# A nanobody on the surface of formamidopyrimidine-DNA glycosylase

The surface this nanobody covers on formamidopyrimidine-DNA glycosylase, a DNA repair enzyme, consists mostly of loops in which arginines lie beside aromatic and other nonpolar side chains. Strand residues and a helical stretch complete the site. All structures here are computed, and whether a change helps or harms binding is a prediction that no experiment has checked.

Target sequence: MPELPEVETTRRGIAPHLEGAAVSGIVVRQPRLRWPVPENLSPLLNGQRLNSVGRRGKYLLLNFAPGSLLLHLGMSGSLRVLPNGTPPQRHDHFDLEFDNNSLLRLRDPRRFGAVLWQPTGECHELLARLGLEPLREGSMATICIRSANHAASPSSS

Starting nanobody: DVQLVESGGGLVQPGGSLRLSCAASGFTLRNYIVGWFRQAPGKEREFIGAINFLFGITYYEVSEKGRFTISRDNSKNTLYLQMNSLRPEDTAVYYCAALDLDDDILVFDYWGQGTLVTVSS

Numbering runs sequentially along each chain and follows no antibody scheme. The binder's CDR2 lies along the target's loop from R32 to P36 and reaches R111 and F112. CDR1 meets target R34 and F112, while CDR3 extends to H72 and the helix bearing R129. Each candidate adds a substitution to the running best, initially the starting design, and is compared with it.

## CDR1 and CDR2 against the arginine-bearing loops

The first candidate carries T58D in CDR2, where the threonine forms a backbone hydrogen bond to target R111. The modelled interface improves, and D58 enters the running best. Aspartate keeps the same bond and adds no contact, so direct interactions do not explain the gain. Its negative charge may suit this arginine-rich surface at longer range.

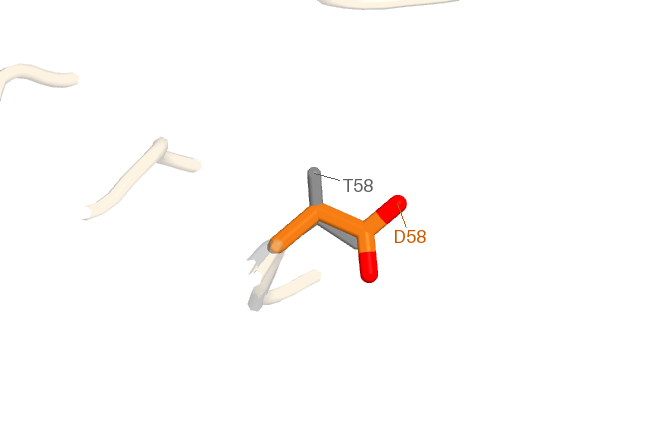
T58D is shown with the old side chain gray and the new one orange; target residues, blue in other close-ups, are too distant to be drawn. The close-ups each come from a single predicted structure, whose polar contacts are dashed; the discussion ignores those that don't recur across predictions.

I33L alters the CDR1 isoleucine that rests against target R34 and F112. This candidate is predicted to bind far worse and is set aside. It cannot be placed reliably on the target, so its contacts are unknown. Since leucine matches isoleucine in size and nonpolar character, the exact shape of the side chain probably matters.

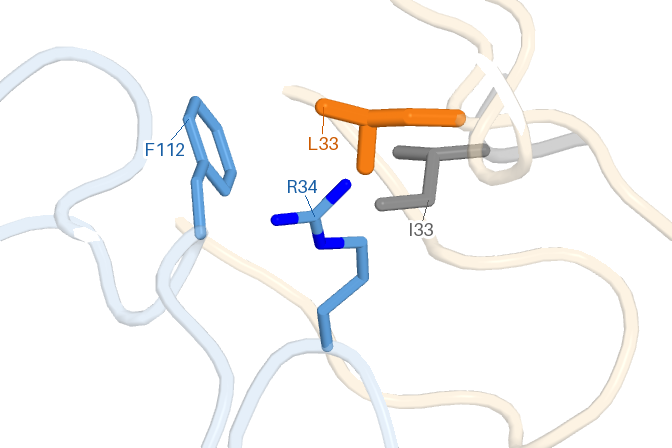
I33L is shown with target R34 and F112.

In CDR2, N52D replaces an asparagine that hydrogen-bonds to the backbone of target R34. The substitution is predicted to be strongly deleterious, and N52 stays. No dependable binding geometry emerges. A plausible reason is that the amide donates a hydrogen bond, which aspartate cannot do however well its charge suits the nearby arginines.

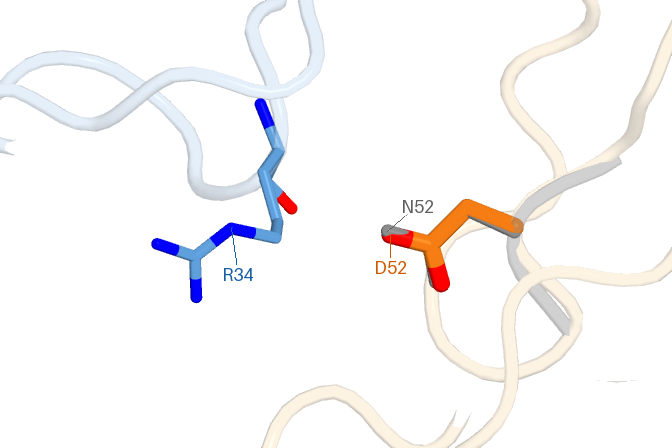
N52D is laid onto the earlier design's pose beside target R34.

G56I puts a branched side chain on a CDR2 glycine that only grazes target R32. The candidate comes out far behind in the prediction, so glycine is kept. With the complex uncertain, the cause is conjecture: the loop may need a backbone conformation that glycine adopts easily, or it may lack room for isoleucine.

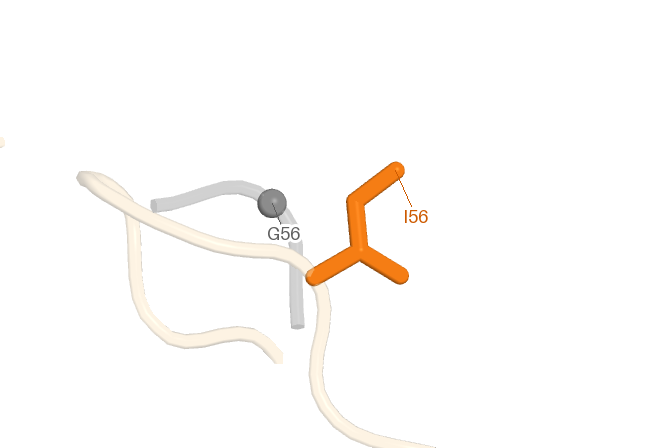
G56I is shown with no target residue near enough to be drawn.

F55N exchanges the CDR2 phenylalanine lying against target W35 and P36 for a small amide. The modelled interface deteriorates sharply, and the running best is unchanged. Although the new contacts cannot be assigned, a polar side chain is probably a poor cover for the nonpolar rings of tryptophan and proline.

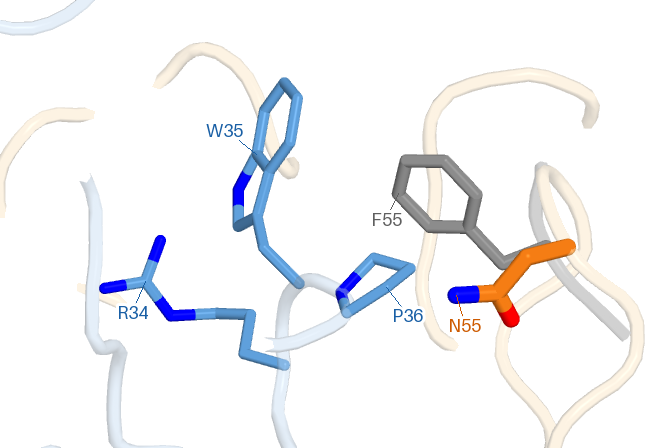
F55N is overlaid on the earlier design's pose with target R34, W35 and P36.

I33K brings a long, positively charged side chain to the CDR1 position that touches target R34 and F112. It is predicted to be severely damaging and is dropped. The model settles on no trustworthy arrangement. Lysine would presumably lose the fit of isoleucine while placing like charge beside the target's arginine.

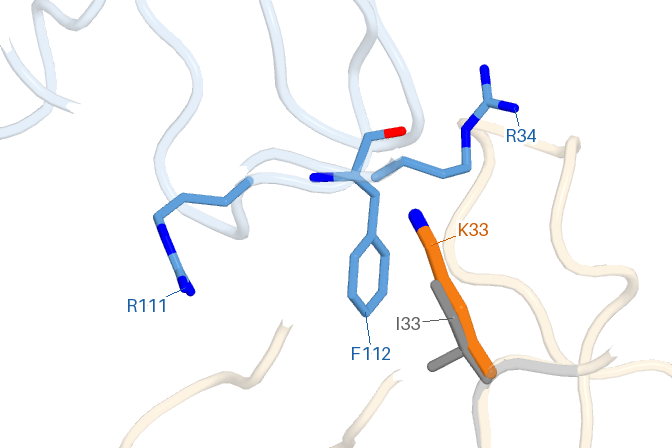
I33K is superimposed on the earlier design's pose with target R34, R111 and F112.

## The side chains around target F112

L106F enlarges a CDR3 leucine nestled among target R34, H72, G74, M75 and F112. The candidate is predicted to bind much worse, and leucine remains. Its position on the target is unresolved, but a site so closely surrounded may be unable to accommodate a rigid aromatic ring.

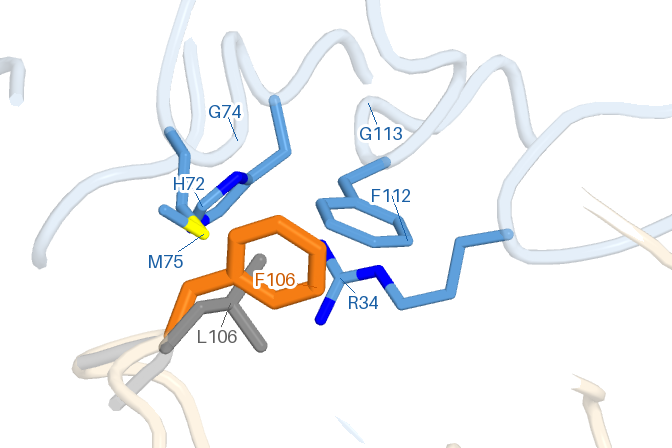
L106F is shown among target R34, H72, G74, M75 and F112.

With I33Y, an aromatic residue takes over from the CDR1 isoleucine next to target R34 and F112. The prediction puts this candidate far behind, and it is not retained. No reliable contacts can be read from it. Tyrosine could in principle stack with either neighbor, but its bulk probably fits poorly in the space isoleucine fills.

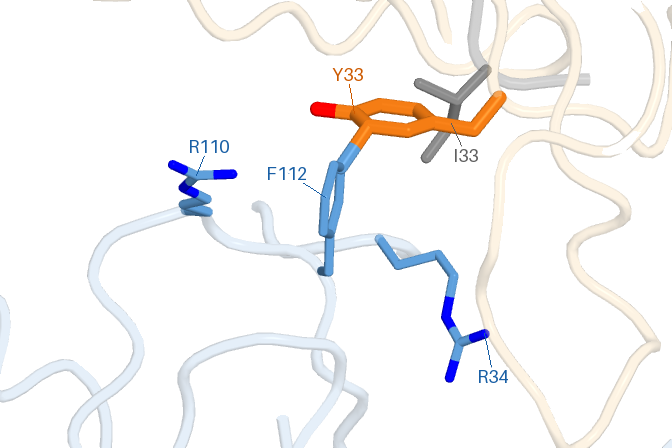
I33Y is shown with target R34, R110 and F112.

L106Y introduces a ring with a hydroxyl group where the binder's leucine meets target R34, H72, G74, M75 and F112. The modelled interface deteriorates greatly, so L106 is kept. Here too the complex is ill defined. The similar results for tyrosine and phenylalanine suggest that the ring's size or shape is the obstacle.

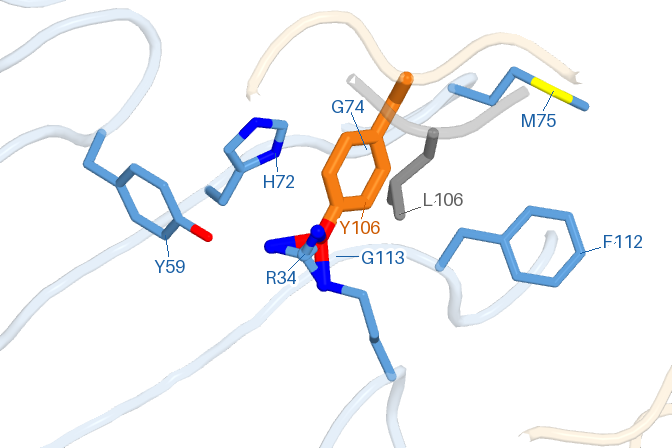
L106Y is shown among target R34, Y59, H72, G74, M75 and F112.

Y59F removes the hydroxyl from a CDR2 tyrosine that hydrogen-bonds to the backbone of target L33 and leans on R111 and F112. This small change is predicted to be highly deleterious, and tyrosine stays. The candidate has no convincing placement. Because the ring is preserved, the lost hydrogen bond is the likeliest cause.

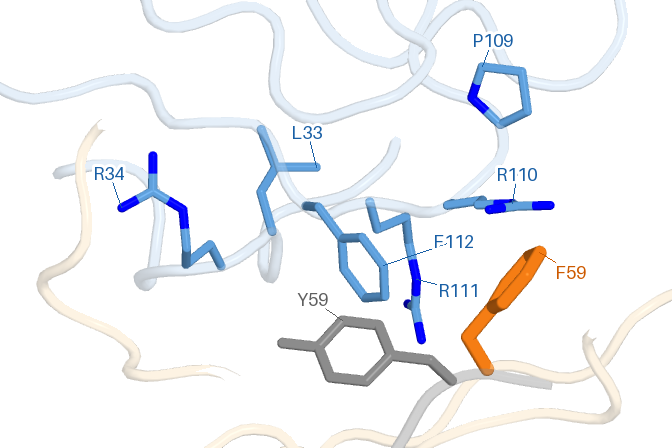
Binder Y59F is shown with target L33, R34, R110, R111 and F112.

## CDR3 beside target K58 and the helix

I105L rearranges a CDR3 side chain that makes only glancing contact with target K58. The substitution is predicted to be neutral, and the running best keeps I105. Leucine sits more fully against K58 without evident benefit, perhaps because this position is peripheral to the interface.

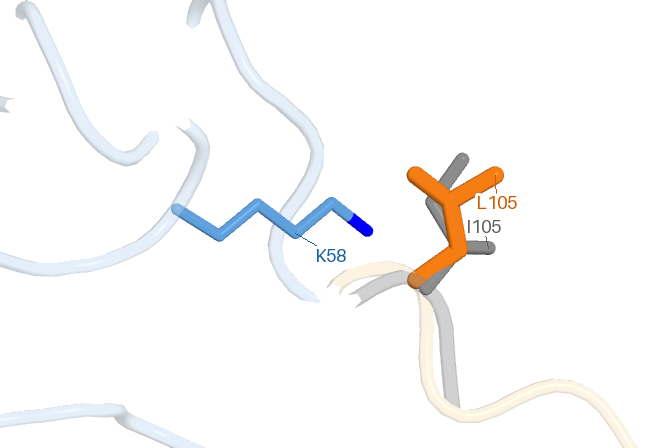
I105L is shown beside target K58.

D102E lengthens a CDR3 acid that lies against target L126 and R129 and forms a salt bridge with the latter. The candidate comes out ahead in the prediction, and E102 joins D58 in the running best. Glutamate preserves those interactions and also touches target W35. Its extra methylene probably allows more packing without sacrificing the charge pair.

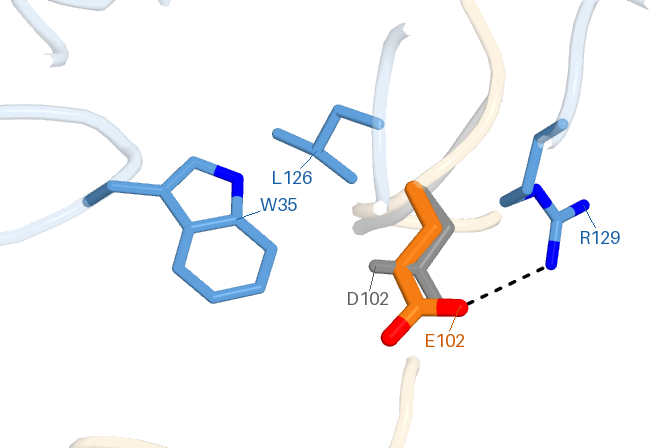
D102E is shown with target W35, L126 and R129.

## Nonpolar contacts along target R34, W35 and P36

F55L puts an aliphatic side chain in place of the CDR2 ring that covers target W35 and P36. It is predicted to be advantageous and is carried forward. Leucine touches the same residues, so the contacts alone do not account for the gain. Taken with F55N, the result suggests that the site needs a nonpolar partner, and that leucine fits more comfortably than phenylalanine.

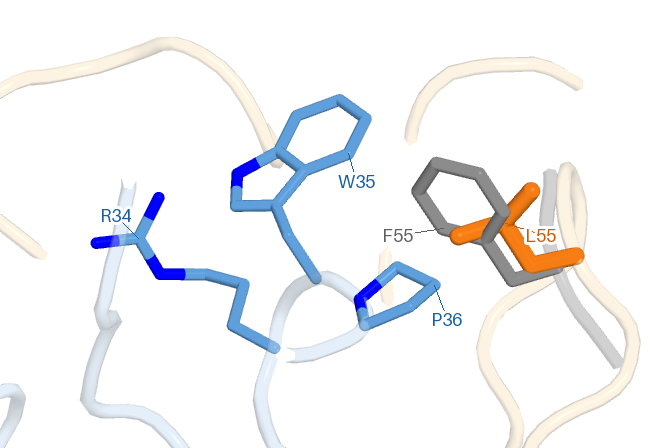
F55L is shown with target R34, W35 and P36.

I33V trims a methyl group from the CDR1 isoleucine in contact with target R34 and F112. The candidate is predicted to bind far worse, leaving I33 in place. Its binding geometry is uncertain, though valine may leave a gap. Together with the leucine, lysine and tyrosine variants, it points to a need for both the length and the branching of isoleucine.

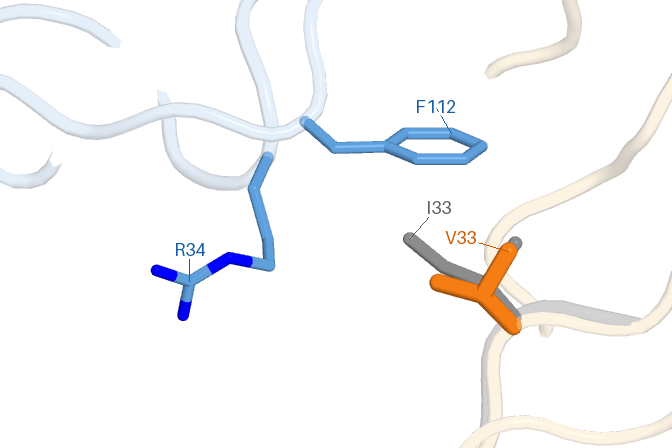
I33V is laid onto the earlier design's pose with target R34 and F112.

L54V shortens a CDR2 leucine that rests on target W35. The modelled interface deteriorates markedly, and the substitution is discarded. No well-defined complex shows why, but valine may fall short of the tryptophan, or its branching near the backbone may disturb the loop.

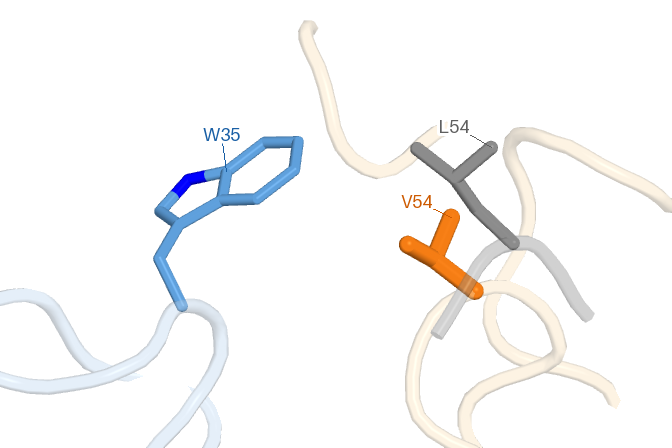
L54V is shown beside target W35.

## The interface as a whole

The best design overall combines T58D, D102E and F55L. It is predicted to bind far better than the starting nanobody, and its interface is modelled with confidence.

Final nanobody: DVQLVESGGGLVQPGGSLRLSCAASGFTLRNYIVGWFRQAPGKEREFIGAINFLLGIDYYEVSEKGRFTISRDNSKNTLYLQMNSLRPEDTAVYYCAALDLEDDILVFDYWGQGTLVTVSS

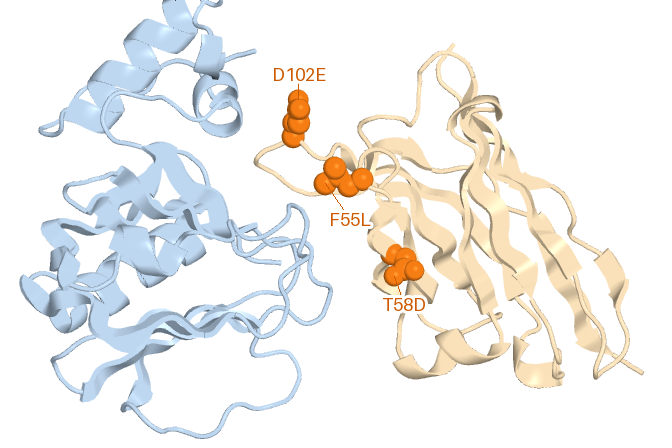
The final complex is shown with the target pale blue, the binder pale orange and the side chains of F55L, T58D and D102E as orange spheres.

The predictions favor closely fitted nonpolar side chains around target R34 and F112, with isoleucine at binder position 33 and leucine at 106. They also favor leucines at binder positions 54 and 55, over target W35 and P36. Binder N52 and Y59 supply hydrogen bonds to the target's backbone, and glycine is preferred to isoleucine at 56. Binder F47, I57, L101, D104 and F108 also contact the target, but no candidate tests their importance.

Negative charge is favored at particular places: aspartate at binder position 58 and glutamate at 102. In the final model, binder E102 and D103 both form salt bridges with target R129, although E102 also lies near the like charge of target E125.

By these predictions, a binder should avoid reshaping I33, shortening L54, placing an aromatic ring at 106 or putting a small polar residue at 55. It should also keep the amide of N52 and the hydroxyl of Y59, since even on this arginine-rich surface an added acid appears to be no substitute for a well-placed hydrogen bond.